Side-chain substitutions in a minibinder against FliE

The starting design is an 85-residue, three-helix minibinder set against the helices of FliE, a flagellar hook-basal body complex protein from Gammaproteobacteria.

Target sequence: MSNMEINNVLAQMRAMSAQASNTVAEAKPTNSSDFSTMLSQSIEAVNKTQQEASTLSEAFTKGETDASLAEVMVSLQKANLSFQTVLQTRNKLVDAYKDVMRMSM

Starting binder sequence: SLLKTARFLASVANKAAGFILKAAKEGENVSAKDIEKHAKSIKNELKQYKKDNPGLSEKTFKRFVRPSFEAFFGELDALIGKLNN

The predicted pose of the binder on its target:
């Protein structure tokens, strides 16, 4: 493989990685930017679920909601599971990557 | 072509991100078995692509795989770091 071909692929991947690190100005729609949007939406969804559970739990403690104890507990469980499931998925994808890199193909 | 391989790996990243989104939105409905099946599916797609493209050497293919996964994990880890946990 030529250095030029390798550099072209790496430039594309670096643009995606730079977008992941800290720059908003380079967030342009492309096929590769779809995963960036979905990852951002994922973290936003986890934040929203955690915030909803916290708000409901506080309201329940103060007696300021119609929610039952069961509904509060389901909300708290959902928030915890959303975050833990994202982490577990990330870890299993790391394992899959390691397997691919060491396997004979 | 090498561009075909780069586009394939971008599509794999999108599939993994889609599952992360499902896990984020429906974590109570996503089991450890679902996660294992997804990760295995990703591995199988990579294996099948290499099998379907025998002119692409294993060494060259893995040189494409590494930066694709680095981009995906780099962004995911940065976003996880923004959570209060």
């Amino acid at each position: 493989m030529s250095n030029m071909e390798i550099n072209n692929v790496l430039a594309q991947m670096r643009a995606m990685s730079a977008q992941a690190s800290n720059t908003v100005a380079e967030a342009k729609p492309t096929n590769s930017s779809d995963f960036s949007t979905m990852l951002s939406q994922s973290i936003e969804a986890v934040n929203k679920t955690q915030q909803e559970a916290s708000t409901l739990s506080e309201a329940f403690t103060k007696g300021e909601t119609d929610a039952s104890l069961a509904e509060v507990m389901v909300s708290l469980q959902k928030a915890n599971l959303s975050f833990q499931t994202v982490l577990q998925t990330r870890n299993k994808l790391v394992d899959a990557y390691k397997d691919v890199m060491r396997m004979s193909m | 072509s090498l561009l075909k391989t780069a586009r394939f790996l971008a599509s794999v990243a999108n599939k993994a991100a889609g599952f992360i989104l499902k896990a984020a939105k429906e974590g109570e409905n996503v089991s450890a078995k679902d996660i294992e099946k997804h990760a295995k599916s990703i591995k199988n797609e990579l294996k099948q692509y290499k099998k379907d493209n025998p002119g692409l050497s294993e060494k060259t293919f893995k040189r494409f795989v590494r930066p694709s996964f680095e981009a995906f994990f780099g962004e995911l880890d940065a976003l996880i770091g923004k959570l209060n946990n």

Binder helix 1 lies along the target from Asp34 to Ser42 and reaches across to Thr85 and Thr89. Helix 2 forms salt bridges with target Lys92 and Asp99. Helix 3 runs from the target's C-terminal tail, past Tyr97, Leu93 and Arg90, to Ile43 and Phe83. All structures and binding outcomes here are computed, not measured in the laboratory. Each variant is made from, and compared with, the best design so far, called the incumbent.

1. Under L21A and A23T, predicted binding is far worse. Binder Leu21 rests against target Gln41 and Ser42, whereas alanine only grazes Met38 and Ser42. The new threonine adds target Thr89, but binder Ala24 loses its backbone hydrogen bond to target Ser82. Lost leucine packing is a plausible cause, though neither substitution is tested alone.

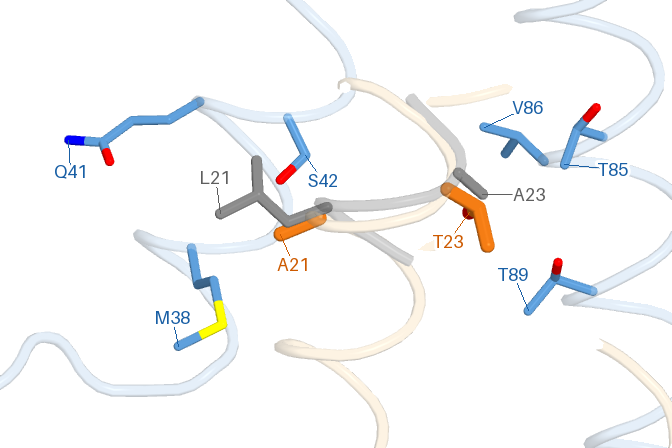
L21A and A23T near target Gln41, Ser42, Thr85 and Thr89, with old side chains gray, new ones orange and target residues blue. In every panel, a dashed line is a polar contact in that particular model; a bond that most other predictions lack is treated as absent in the text.

2. Introduced into the binder, K62R gives a lower predicted affinity. The helix 3 lysine hydrogen-bonds to the backbone of target Met101 and Met103 and lies against Met105. Arginine keeps those bonds and adds one to Val100, but leaves Met105. Fit against the tail may matter more than extra hydrogen bonding.

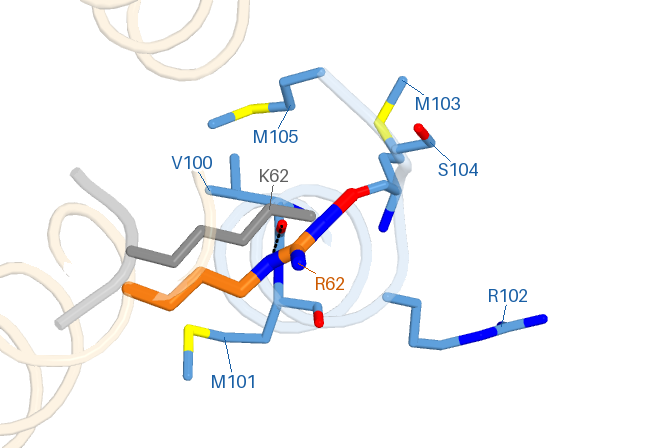
K62R beside target residues Val100 through Met105.

3. The variant assessed here carries E75Q and L76Y, and its modelled binding is weaker than the incumbent's. Glutamine retains the hydrogen bond to target Ser36 but loses Phe35. Tyrosine keeps leucine's contacts with target Leu39 and Arg90 and bonds to the Val86 backbone. A large, polar ring may suit this space between target helices poorly despite that gain.

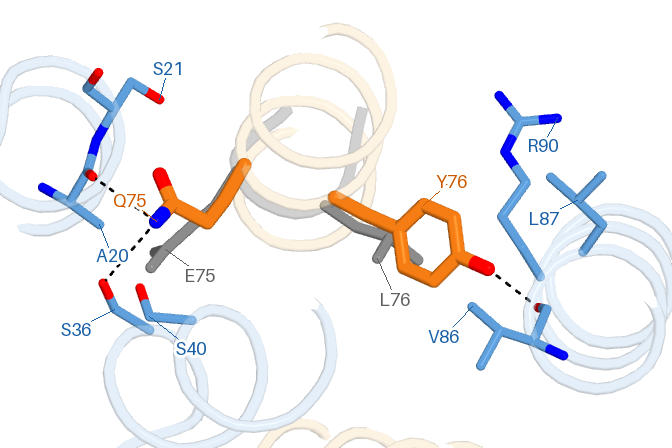
E75Q and L76Y with target Ser36, Val86 and Arg90.

4. Together, I35T and K62W appear highly detrimental to predicted binding. In the incumbent, Ile35 on helix 2 meets target Gln88, Thr89 and Lys92, while binder Lys62 holds the tail. The variant cannot be placed reliably on the target, so blaming the loss of hydrophobic surface or of lysine's amino group remains conjecture.

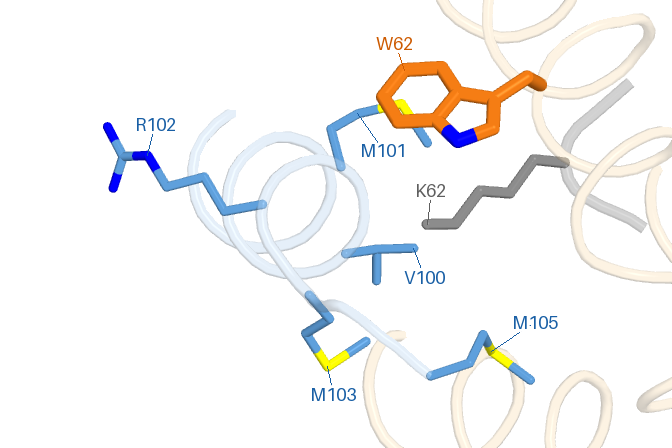
K62W with target Met101, Met103 and Met105.

5. Under G27A, computed binding is better. The glycine, in the loop after helix 1, makes a backbone hydrogen bond to target Thr85; alanine instead nestles against Leu81 and Thr85. Its methyl group probably fills a small space and may also steady the loop. This variant becomes the incumbent.

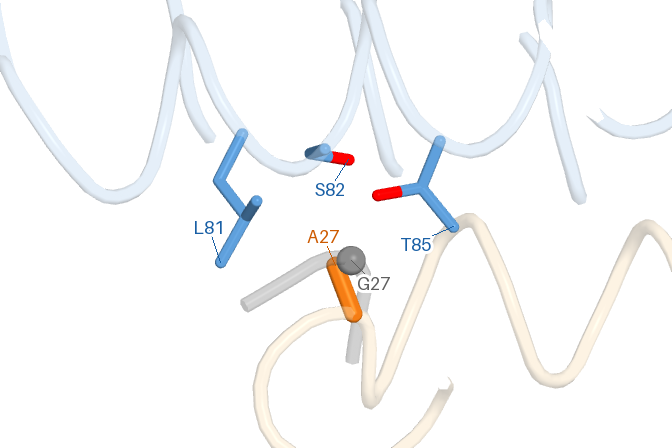
G27A beside target Leu81, Ser82 and Thr85.

6. Introduced together, K43R and E75M leave predicted affinity about the same, and neither is kept. Arginine on helix 2 preserves lysine's salt bridge to target Asp99. Methionine still touches target Ser36 and Leu39 but lacks glutamate's hydrogen bond to the serine, which suggests that this bond is dispensable.

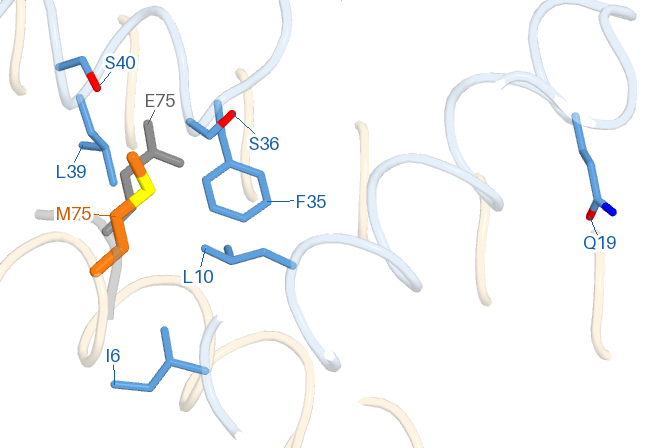
E75M near target Phe35, Ser36 and Leu39.

7. The next variant combines R66K and N84P, and its expected binding is on par with that of the incumbent, which stays. Lysine loosens arginine's contact with target Met101. Near the binder's C terminus, proline trades a glancing contact with target Phe83 for equally faint ones with Asn47 and Gln50. Both positions seem peripheral.

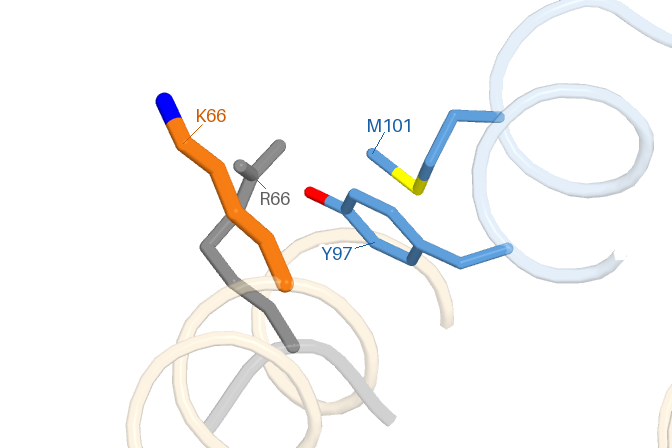
R66K with target Tyr97 and Met101.

8. The pair F64M and L79G appears beneficial to modelled binding. On helix 3, Phe64 only brushes target Val9, and methionine finds no lasting partner. Binder Leu79 contacts target Leu39 and Ile43, while glycine scarcely reaches Ile43. Meanwhile, binder Ile80 exchanges target Leu87 for Val86 and Arg90. Removing bulk may let the helix settle differently, but neither substitution can take sole credit. Both pass into the new incumbent.

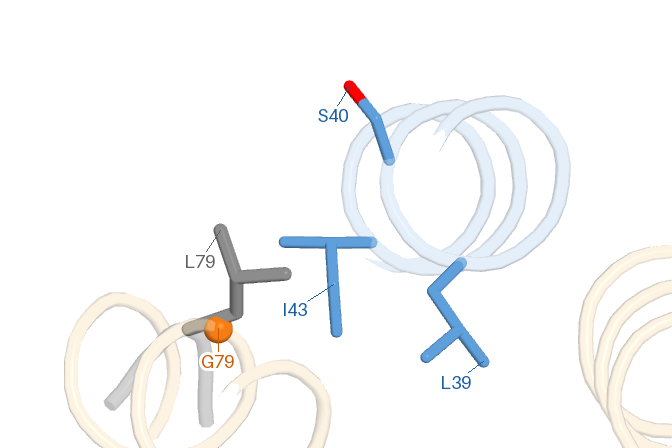
L79G beside target Leu39, Ser40 and Ile43.

9. Under G18A and R63E, predicted binding is essentially unaffected. Binder position 18 skims target Met38 as either glycine or alanine, and position 63 has no persistent target contact with either charge. Such slight involvement probably explains the tolerance. Neither is retained.

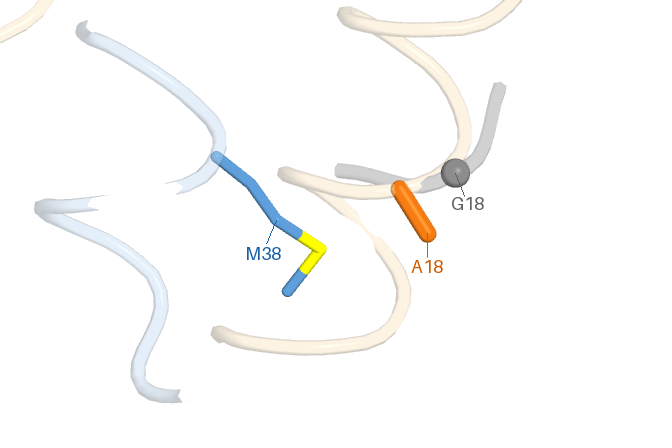
G18A next to target Met38.

10. Introduced into helix 1, I20V gives a computed affinity that is roughly conserved. Isoleucine spans target Leu39, Thr89 and Leu93, whereas the shorter valine reaches only Leu39. The contacts do not explain why this loss carries no clear cost. The incumbent keeps isoleucine.

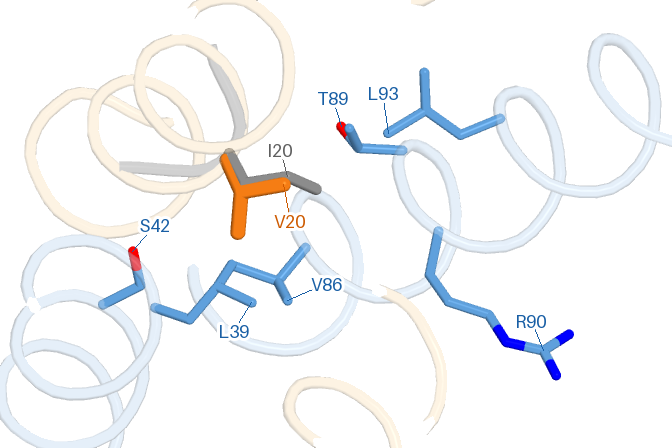
I20V among target Leu39, Thr89 and Leu93.

11. For the D77L variant, predicted binding is weaker than the incumbent's. Asp77 on binder helix 3 forms a salt bridge with target Arg90; leucine can lean on that arginine but cannot balance its charge. Helix 3 gains other contacts, while helix 1 loses some with target Leu39 and Leu93. The missing charge pair is the simplest explanation.

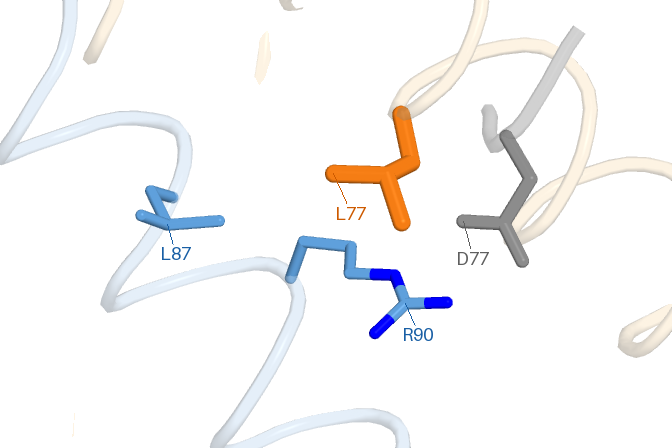
D77L with target Leu87 and Arg90.

12. In combination, A23R and E36R appear detrimental to computed binding. Binder Ala23 fits against target Thr85 and Val86, and arginine retains only Thr85. On helix 2, replacing Glu36 removes the salt bridge to target Lys92 and puts like charges side by side. Crowding, repulsion or both could be responsible.

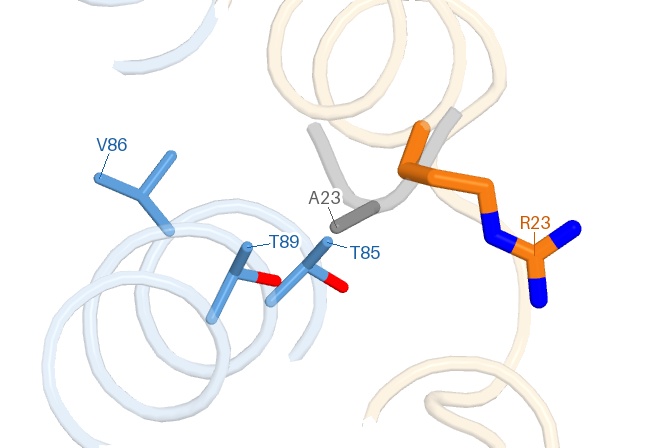
A23R beside target Thr85, Val86 and Thr89.

13. Under F19Y and A24L, modelled binding is far worse. Tyrosine largely loses phenylalanine's contact with target Thr89. Leucine extends beyond alanine's footing on target Ser42 to Ile43 and Val86, while binder Ala13 and Asn14 lose their hold on target Phe35. Added bulk may be levering helix 1 out of position.

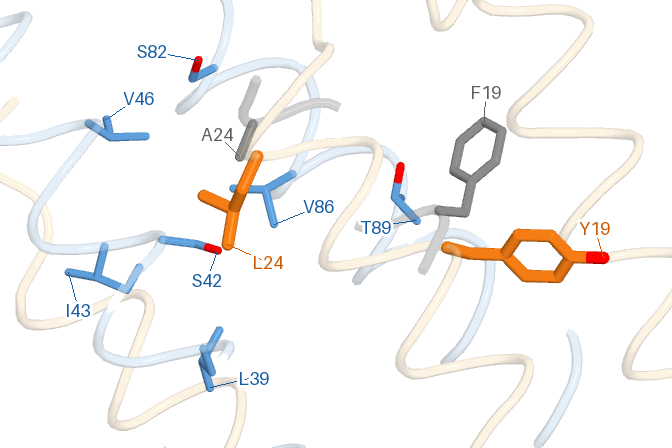
F19Y and A24L with target Ser42, Ile43, Val86 and Thr89.

14. Introduced alone, E75I conserves predicted affinity and is not carried forward. Isoleucine maintains contact with target Phe35 and Ser36, gives up the hydrogen bond to Ser36 and adds Leu39. As with methionine earlier, nonpolar packing seems an adequate replacement at this helix 3 site.

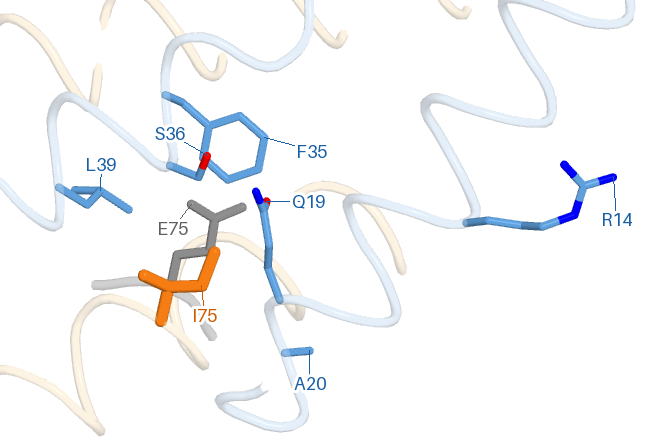
E75I near target Phe35, Ser36 and Leu39.

15. The V65M variant is assessed next, and its expected binding is on par with the incumbent's. Valine on helix 3 touches target Tyr97 and Met101, while methionine touches Val100 and Met101. This looks like an even exchange of hydrophobic contacts, and valine stays.

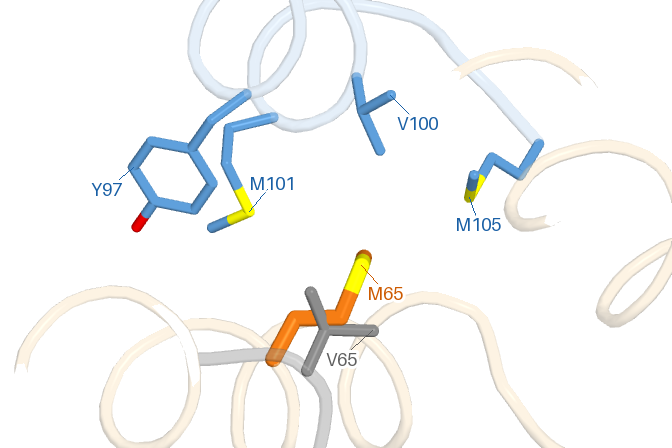
V65M among target Tyr97, Val100 and Met101.

16. A71E appears inconsequential for predicted binding and is not adopted. The helix 3 alanine hardly reaches target Phe35; glutamate lies against it and forms a salt bridge with target Arg14. The cost of stripping water from the charges and ordering their side chains may cancel the gain.

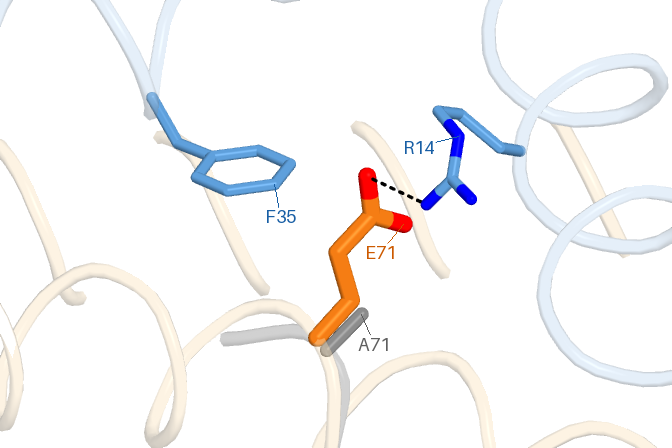
A71E with target Arg14 and Phe35.

17. Under E75Y and I80Y, computed binding is worse. Binder Tyr75 leaves target Phe35 for Leu39, Ser40 and Ile43. Binder Tyr80 loses isoleucine's contact with target Arg90 and reaches Ser42, Ile43 and Val46. Both tyrosines make hydrogen bonds, but the backbone bond from binder Leu21 to target Ser42 disappears. The rings may disrupt more than they add.

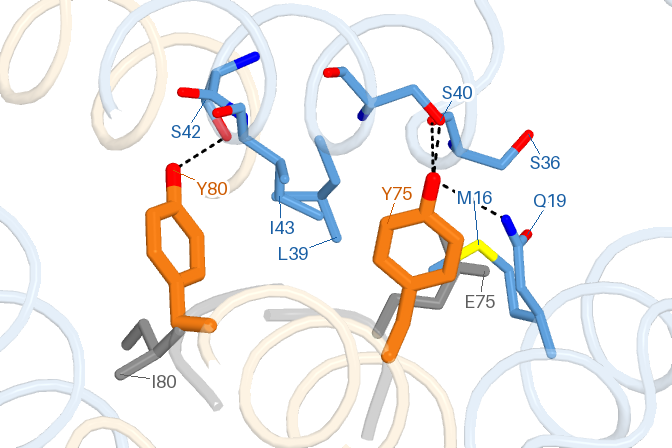
E75Y and I80Y with target Ser36, Ser40, Ser42 and Ile43.

18. Introduced as a pair, A17D and A27N severely compromise predicted affinity. Aspartate inherits alanine's hydrophobic neighbors, target Phe35, Met38 and Leu39, where burying a charge is probably costly. In the loop, asparagine swaps target Leu81 for Ser82. Binder Asn14 also loses its hydrogen bond to the target backbone. Either substitution could contribute.

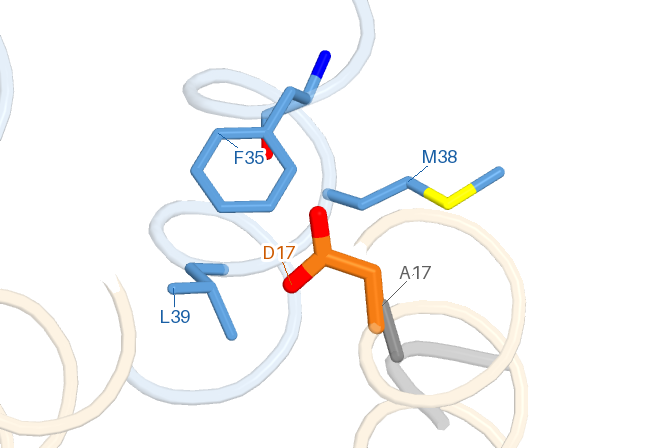
A17D against target Phe35, Met38 and Leu39.

19. This variant carries F69K and L76V, and its modelled binding is far weaker than the incumbent's. Lysine still meets target Tyr97, and valine still meets Leu39 and Arg90, but binder Phe72 loses target Leu93. A charged chain and a shorter branch probably cover this surface less well than phenylalanine and leucine, though their separate effects are unknown.

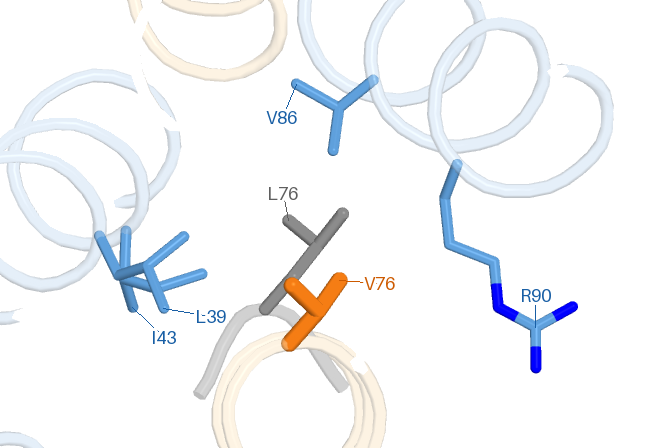
L76V among target Leu39, Ile43, Val86 and Arg90.

The best design in the series is variant 8, which carries G27A, F64M and L79G. It is predicted to bind far better than the starting design, and its interface is modelled with confidence.

Final binder sequence: SLLKTARFLASVANKAAGFILKAAKEAENVSAKDIEKHAKSIKNELKQYKKDNPGLSEKTFKRMVRPSFEAFFGELDAGIGKLNN

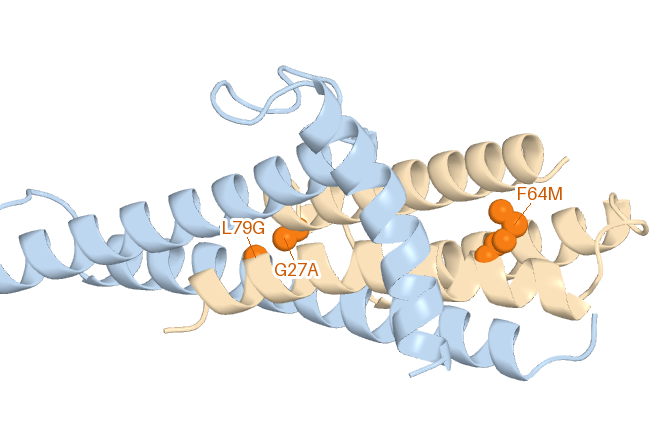
The final complex, with the target pale blue, the binder pale orange and side chains that differ from the start as orange spheres.

Against FliE, the predictions favor close hydrophobic packing. On binder helix 1, that means small residues at 17, 23 and 24, flanked by Phe19 and Leu21, with alanine at loop position 27. On helix 3, it means aromatic Phe69 against target Tyr97 and aliphatic Leu76 and Ile80 near target Arg90. Apart from Ala27, these preferences are inferred from paired substitutions. Binder Phe72 and Phe73 also cover the hydrophobic surface but are untested, and Met64 and Gly79 are supported only as a combination.

Among polar contacts, the predictions favor binder Asp77 opposite target Arg90 and binder Lys62 at the target's tail. They are also consistent with keeping an acid at binder position 36 for target Lys92 and a base at 43 for target Asp99. Binder positions 18, 20, 63, 65, 66, 71 and 84 tolerate the replacements tried, and 75 accepts methionine or isoleucine. The changes to avoid, as far as the models indicate, are charges at binder positions 17 or 69, extra bulk at 23, 24, 76 or 80, and shorter side chains at 21 or 76. An added hydrogen bond or salt bridge does not by itself improve predicted binding.